A lone tyrosine is the only aromatic residue in this binding site on a response regulator from Nitrososphaerota. It sits on a helix rich in acidic side chains, next to a proline-bearing loop that leads into another helix.

The target sequence: MATANKIRVLIIDDNEDVTEAVSDYIESIGDSCTSVNDGKQGLEVIKKEGHNYDAIILDLAMPDFSGYQVLESLKNQGLIEPNNIIIFTASSILDKDVQELMLIGIKTILPKPLSLEHLDETINRFRH

The starting design, a 64-residue minibinder: SLRRVVARLIKLRFRQIASVEAEMERGANGLEPLEEIIRILEIFAADLRLVRAKMEREERRRRQ

Here is the predicted structure of the unmutated complex.
């Protein structure tokens, strides 16, 4: 059996029910999860510590400082591609909007509502 | 723990259903609210089956 490295996940979502469920699940399977419930604080964590995370899950629809604003700031600083950013978004997003996100360096999409199966599939892509 | 994960999922799913109910009270009609509830419940069941499988695996390891 191959030994897999533990991964470190950052989740940025204002919905505490989501971040608590994700964090407890990831830790229950032996990995590490840090949660941030504010978009502006999430942006600062990525800028300062983004290199510490194997996967960064970013919600687009946050109040006050949205995930779109986080992405715009990261894009302007060339920080999207170096980070493994996963967009957590509603399934109604248009295919052309997904294509634009991939062009700026987003690694993949995790659709809402939260599904542990899709979460596993997503974070395991970044496991060494 | 996986038990705490179950508690988190319960809280999450019932808050999602309550949100759909609130939309129905504001006059949402047709089948959309019902289909959304069904989708939430299907995901909830799938997640619980996934957690159950992991709990069974942990149980086997403790016996070895």
């Amino acid at each position: 059996m191959a030994t897999a490295n533990k991964i470190r996940v950052l989740i940025i979502d204002d919905n505490e029910d989501v971040t608590e469920a994700v964090s407890d699940y990831i830790e229950s399977i032996g990995d590490s999860c840090t949660s941030v419930n504010d978009g502006k604080q999430g942006l600062e964590v990525i800028k300062k510590e983004g290199h510490n995370y194997d996967a960064i899950i970013l919600d687009l629809a946050m109040p006050d400082f949205s995930g779109y604003q986080v992405l715009e700031s990261l894009k302007n600083q060339g920080l999207i591609e170096p980070n493994n950013i996963i967009i957590f978004t509603a399934s109604s997003i248009l295919d052309k909007d997904v294509q634009e996100l991939m062009l700026i360096g987003i690694k993949t999409i995790l659709p809402k509502p939260l599904s542990l199966e899709h979460l596993d599939e997503t974070i395991n892509r970044f496991r060494h | 723990s996986l038990r705490r994960v179950v508690a988190r999922l319960i809280k999450l799913r019932f808050r999602q259903i309550a949100s759909v109910e609130a939309e129905m009270e504001r006059g949402a009609n047709g089948l959309e609210p019902l289909e959304e509830i069904i989708r939430i419940l299907e995901i909830f069941a799938a997640d619980l089956r996934l957690v159950r499988a992991k709990m069974e695996r942990e149980e086997r390891r403790r016996r070895q």

Every structure and outcome here reflects how a structure prediction model sees the interface, and none was measured. Each mutant is built on and compared with the reference, the best design so far.

At the start, the binder's first helix lies along the target's acidic helix, forming salt bridges to Asp17, Glu20 and Asp24. Its second helix runs from the target's Pro113 past Leu116 to Tyr25.

## Mutant 1: both helices

With S1Q/L12V/I43L, the modelled interface deteriorates sharply. At the binder's tip, Gln1 gains contact with target Glu27 and Ser28, and Val12 still meets target Asp17. However, Leu43 loses target Ser115, and binder Lys11 gives up its salt bridge to Asp17 while Lys54 gains one to target Asp120. No single mutation can be blamed.

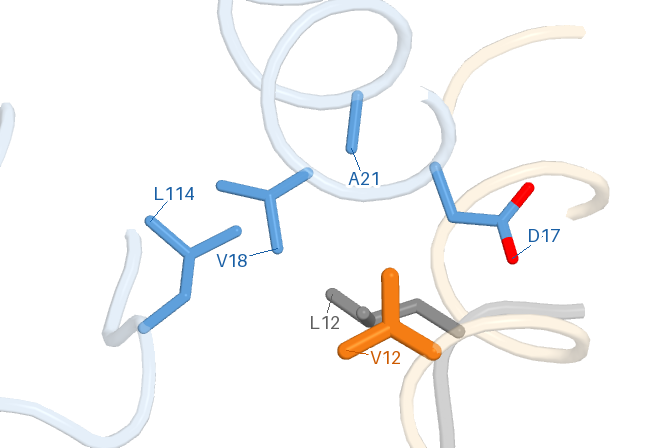
L12V beside target Asp17, Val18, Ala21 and Leu114, with the old side chain gray, the new one orange and target residues blue. Here and below, any dashes link polar atoms that lie close in one sampled model; the text goes by what most predictions agree on, which may be fewer bonds.

## Mutant 2: threonine at position 8

R8T is predicted to be harmless, and the reference stays. Binder Arg8, on the first helix, lies over target Ala21 and forms salt bridges with Glu20 and Asp24. Threonine still touches Glu20 and Ala21 and hydrogen-bonds to Asp24. Binder Lys11 now pairs with Glu20, which may make up for the lost charge.

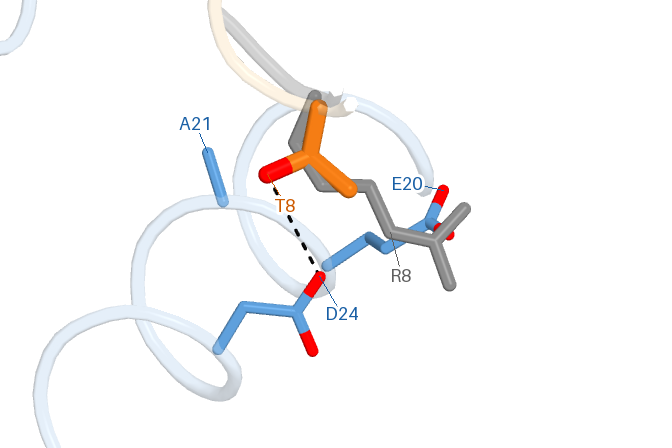
R8T with target Glu20, Ala21 and Asp24.

## Mutant 3: tyrosine at position 8

R8Y scores far below the reference. The ring turns toward target Asp17, Val18 and Leu114, abandoning the arginine's salt bridges. Binder Leu12 loses target Asp17 and binder Lys54 loses target Tyr25, suggesting that the ring's bulk disturbs how both helices sit.

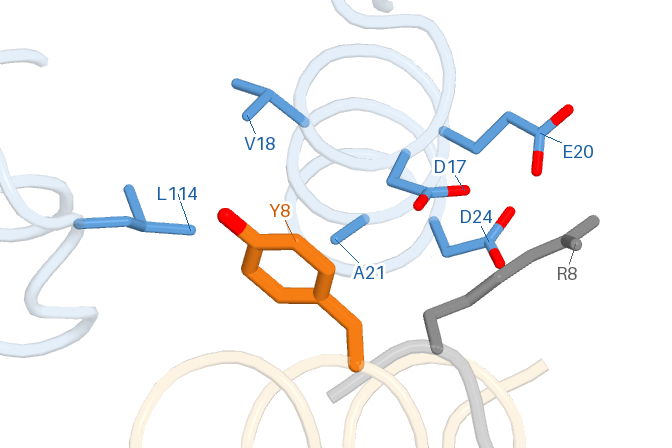
R8Y among target Asp17, Val18, Glu20, Ala21, Asp24 and Leu114.

## Mutant 4: along the first helix

L2F/R4S/R13K scores level with the reference and is not kept. Phe2 reaches target Ile29 as well as Ser28, Ser4 replaces a salt bridge to target Asp24 with a hydrogen bond, and Lys13 preserves the bond to the backbone of target Leu114. Added packing may offset the lost ion pair.

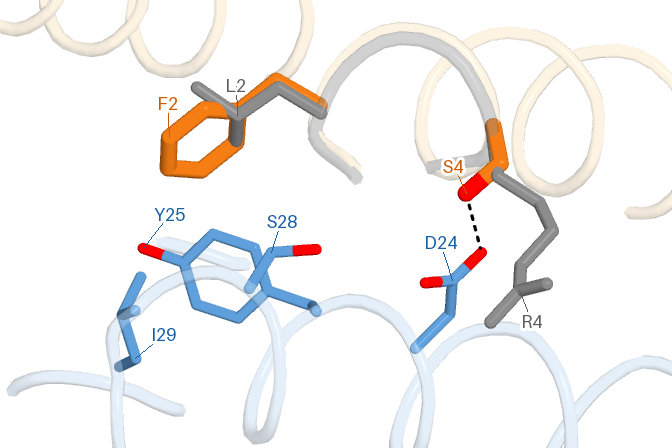
L2F/R4S near target Asp24, Tyr25, Ser28 and Ile29.

## Mutant 5: glutamine at position 8

R8Q is computed to be unfavorable. Glutamine touches target Ala21 and hydrogen-bonds to Asp24, and binder Lys11 again pairs with target Glu20. Since threonine is tolerated, lost charge alone cannot explain this. One possible reason is that glutamine, unlike threonine, no longer rests against Glu20.

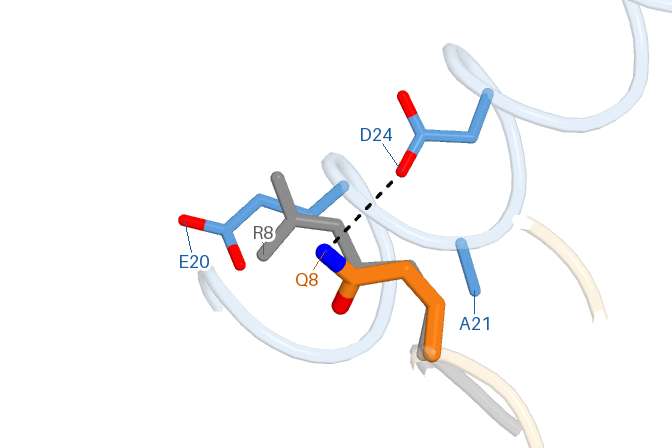
R8Q with target Glu20, Ala21 and Asp24.

## Mutant 6: replacing charged residues

With R13H/D47N/K54L, the modelled interface improves, and this mutant becomes the reference. On the second helix, Asn47 keeps the aspartate's hydrogen bond to the backbone of target Leu116 and adds one to that of Leu114. An amide can both donate and accept, which suits exposed backbone, whereas a carboxylate only accepts.

His13 gives up the arginine's bond to target Leu114, and Leu54 stays against target Tyr25 but leaves Ile29. Binder Leu12 also gains target Val18 and Leu114. The credit belongs to the mutations as a set.

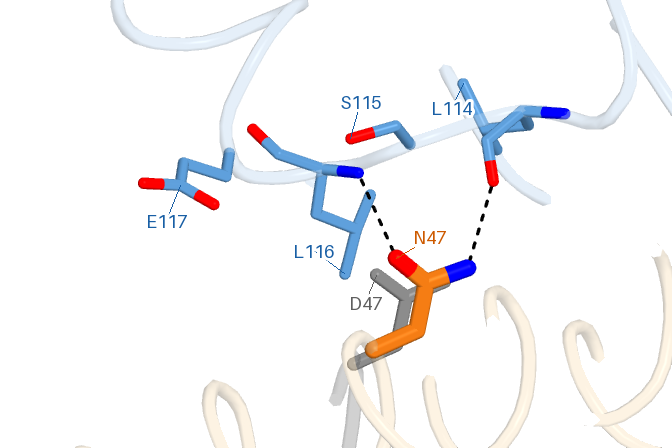
D47N beside target Leu114, Ser115, Leu116 and Glu117.

## Mutant 7: facing the acidic helix

L2T/R8H/L54Y is much less likely to bind, by the model. Thr2 lets go of target Ser28, and Tyr54 meets target Ile29 instead of Tyr25. His8 loses the salt bridges but makes much the same contacts as the tolerated threonine, so the cause may lie in its shape or in the other mutations.

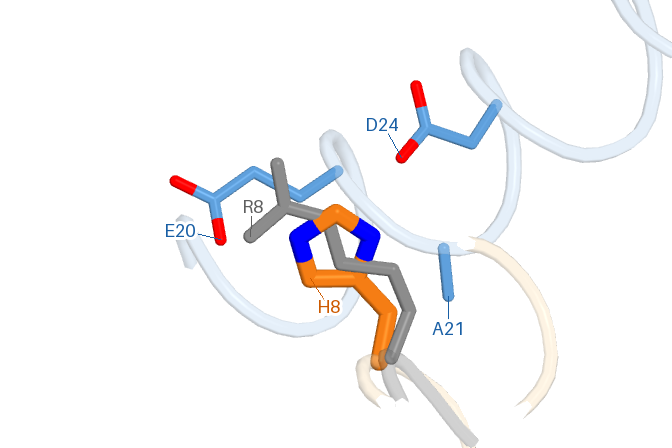
R8H with target Glu20, Ala21 and Asp24.

## Mutant 8: the rim

Q16M/I40Y/V51K is predicted to be very harmful. In the reference, binder Gln16 and Ile40 only graze target Pro113, and Val51 grazes target Leu116. The model cannot place the mutant reliably, so there are no new contacts to explain the loss.

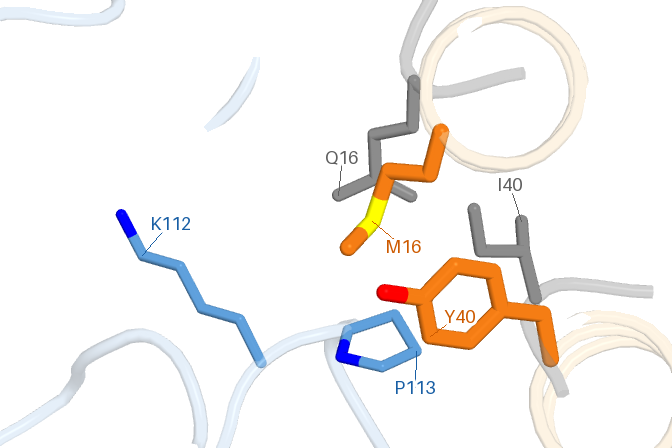
Q16M/I40Y near target Lys112 and Pro113.

## Mutant 9: added acids

Q16E/N47D/R61E is computed to be neutral, leaving the reference in place. Glu16 settles against target Pro113, while Asp47 touches target Ser115 but loses the backbone bond to Leu114. Position 61 makes no lasting contact either way. A gain and a loss may be cancelling.

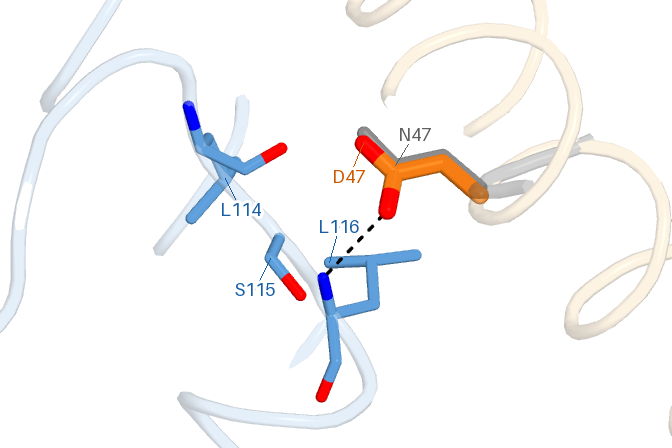
N47D beside target Leu114, Ser115 and Leu116.

## Mutant 10: serine at position 15

R15S leaves the modelled interface about as good as before and is not kept. The arginine forms a salt bridge with target Asp17, which serine hardly reaches. That bridge seems dispensable, perhaps because binder Lys11 pairs with the same aspartate.

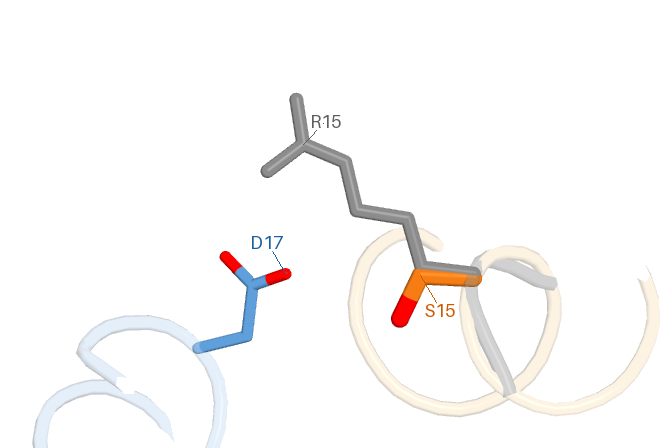
R15S with target Asp17.

## Mutant 11: asparagine at position 12

L12N is computed to be strongly unfavorable. Binder Leu12 extends from the first helix to target Asp17, Val18 and Leu114. Asparagine only skims them, and binder Lys11 loses its bridge to Asp17. Although similar in size, a polar amide is probably a poor partner for this largely nonpolar patch.

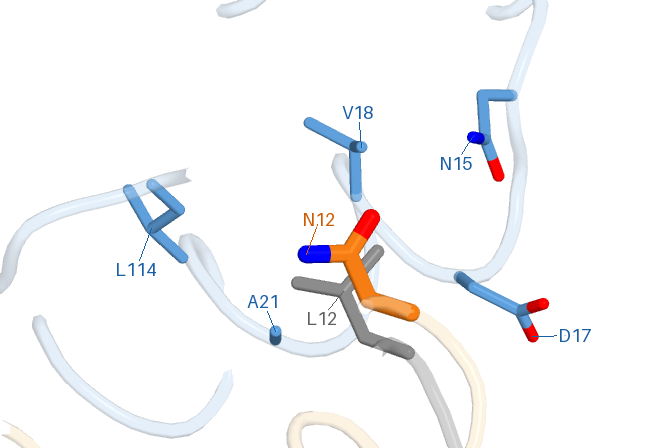
L12N among target Asn15, Asp17, Val18, Ala21 and Leu114.

## Mutant 12: tyrosine at position 43

I43Y is about as likely to bind as the reference, by the model, so isoleucine stays. Both side chains lie against target Pro113 and Ser115. This part of the loop appears to have room for a ring without rewarding it.

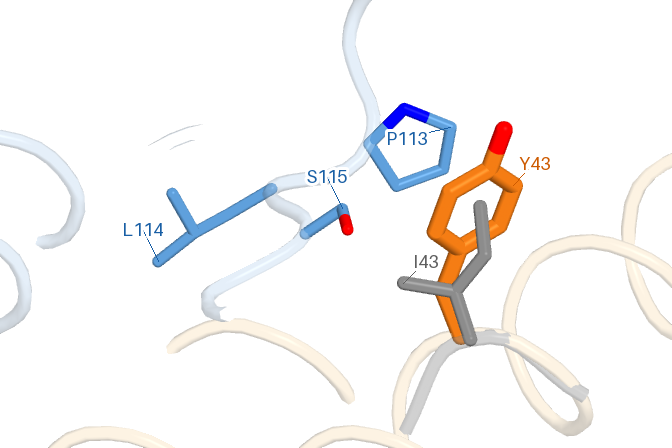
I43Y beside target Pro113, Leu114 and Ser115.

## Mutant 13: phenylalanine at position 12

The modelled interface deteriorates greatly with L12F. The ring still meets target Val18 and Leu114, but both it and binder Lys11 lose their packing against target Asp17. Taken with L12N, this suggests that the patch needs leucine's shape as well as its hydrophobicity.

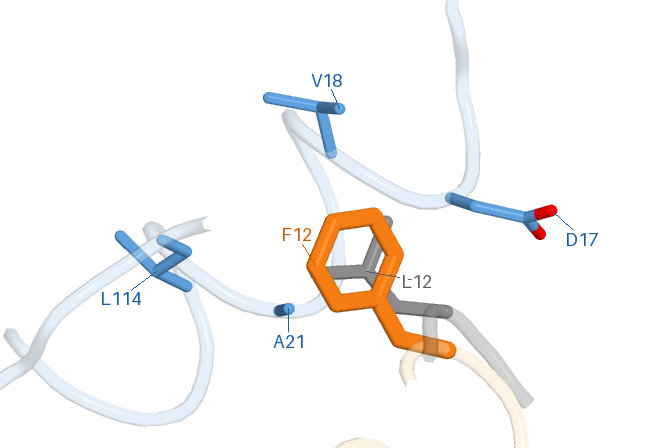
L12F among target Asp17, Val18, Ala21 and Leu114.

## Mutant 14: glutamate at position 16

Q16E scores above the reference and is carried forward. On the first helix, glutamine only brushes target Pro113, whereas glutamate rests against it. Closer packing may help, though the contacts do not explain why a charge is preferred. In hindsight, N47D, R61E or both seem to mask this gain in mutant 9.

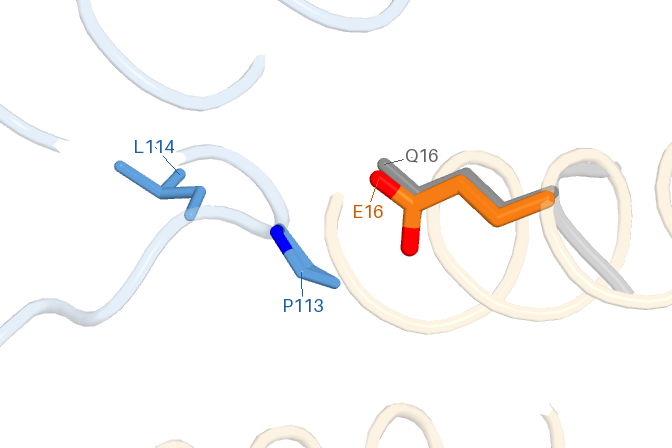
Q16E near target Pro113 and Leu114.

## Mutant 15: positions 4, 43 and 47

R4H/I43Y/N47M scores far below the new reference. The model finds no dependable arrangement for the complex, so only the old contacts offer clues. Methionine cannot reproduce Asn47's hydrogen bonds to the backbone of target Leu114 and Leu116, and histidine is unlikely to keep Arg4's bridge to target Asp24. Earlier mutants tolerate changes at positions 4 and 43, which makes N47M the leading, though unproven, suspect.

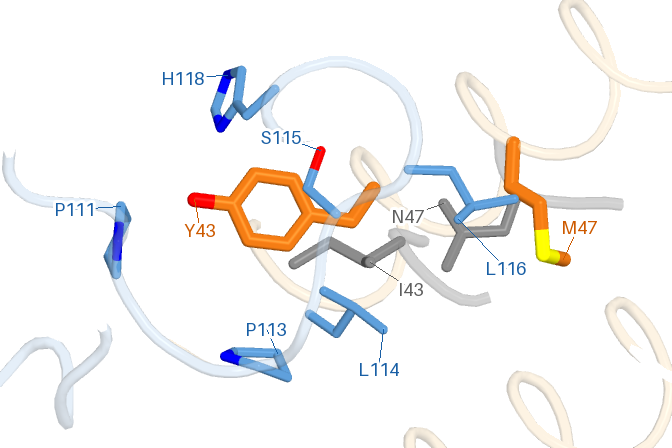
I43Y/N47M along target Pro113, Leu114, Ser115 and Leu116.

## Mutant 16: tyrosine at position 50

L50Y is predicted to be harmless but brings no gain, so leucine stays. On the second helix, Leu50 touches target Tyr25, Leu116 and Glu117. Tyrosine trades Tyr25 for a hydrogen bond to target Asp120, while binder Leu2 slips off target Ser28. The exchange appears even.

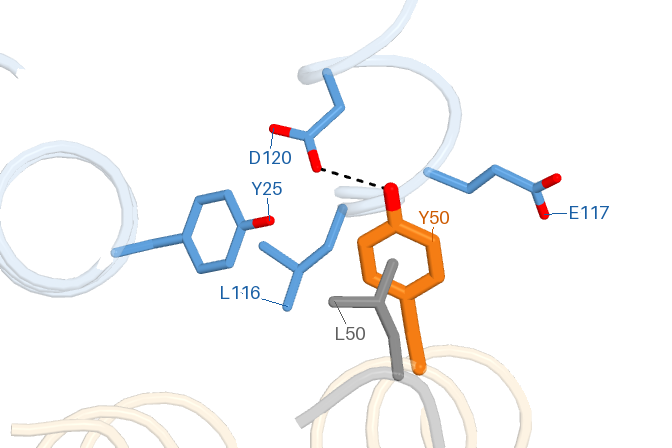
L50Y with target Tyr25, Leu116, Glu117 and Asp120.

## Mutant 17: positions 19, 43 and 50

S19R/I43T/L50Y scores about the same as the reference and is set aside. Position 19 stays clear of the target, Thr43 touches target Pro113 and Ser115, and Tyr50 again bonds to target Asp120. Position 43 seems to accept a small polar side chain too.

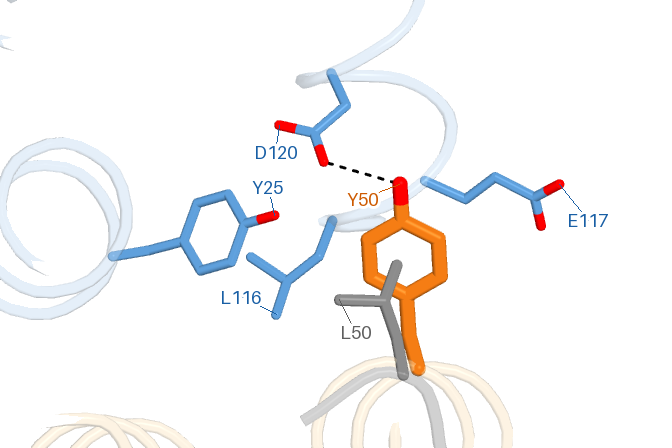
L50Y among target Tyr25, Leu116, Glu117 and Asp120.

## Mutant 18: arginine at position 58

E58R is computed to be neither favorable nor unfavorable, and is not kept. Late in the second helix, glutamate has no stable partner on the target, whereas arginine hydrogen-bonds to the backbone of target Ser28. Binder Leu2 loses that same serine, possibly cancelling the benefit.

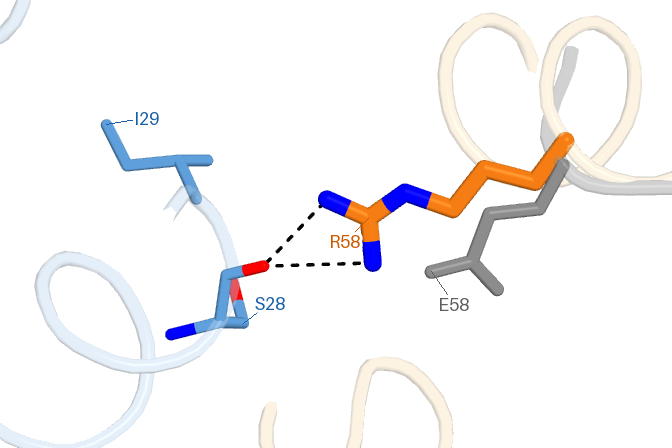
E58R near target Ser28 and Ile29.

## Mutant 19: positions 25, 43 and 50

With E25M/I43T/L50Y, the modelled interface holds level and the reference stands. Binder position 25 remains out of contact, Thr43 keeps target Pro113, and Tyr50 repeats its trade of target Tyr25 for Asp120. As in mutant 17, binder Leu2 and Arg15 lose some packing at no evident net cost.

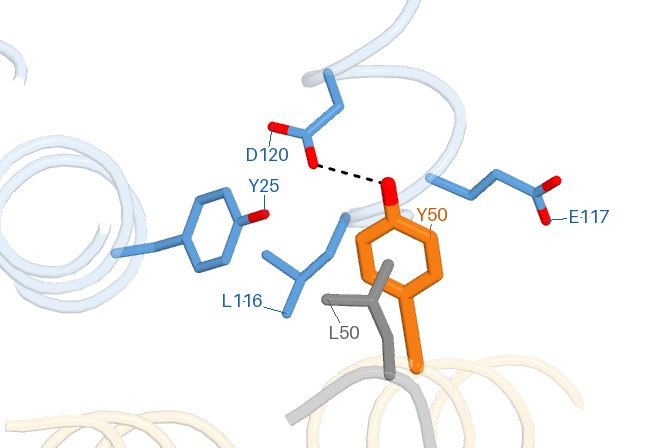
L50Y beside target Tyr25, Leu116, Glu117 and Asp120.

## What this target wants

The best design overall is mutant 14, which carries R13H/Q16E/D47N/K54L. It scores above the starting design, and its interface is predicted with confidence.

Its sequence: SLRRVVARLIKLHFREIASVEAEMERGANGLEPLEEIIRILEIFAANLRLVRALMEREERRRRQ

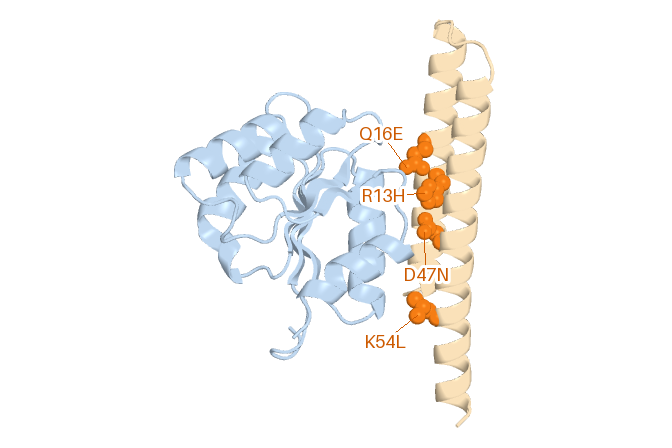
The final complex, with the target pale blue, the binder pale orange and side chains that differ from the start as orange spheres.

On the binder's first helix, the predictions favor leucine at position 12, against target Val18 and Leu114, and glutamate at 16, against target Pro113. Arginine at 8 suits target Glu20 and Asp24, although threonine serves about as well. Binder Arg4, Lys11 and Arg15 complement the acidic helix, but not every salt bridge is needed.

On the second helix, they favor a set that includes asparagine at 47, bonding to the backbone of target Leu114 and Leu116, and leucine at 54. Binder Val5, Leu50 and Leu54 give target Tyr25 nonpolar neighbors. Position 43 accepts isoleucine, tyrosine or threonine, and position 50 also accepts tyrosine.

The predictions argue most directly against asparagine or phenylalanine at 12 and tyrosine or glutamine at 8. Methionine at 47 and the rim combination Q16M/I40Y/V51K also call for caution, though that evidence comes only from mutations made together.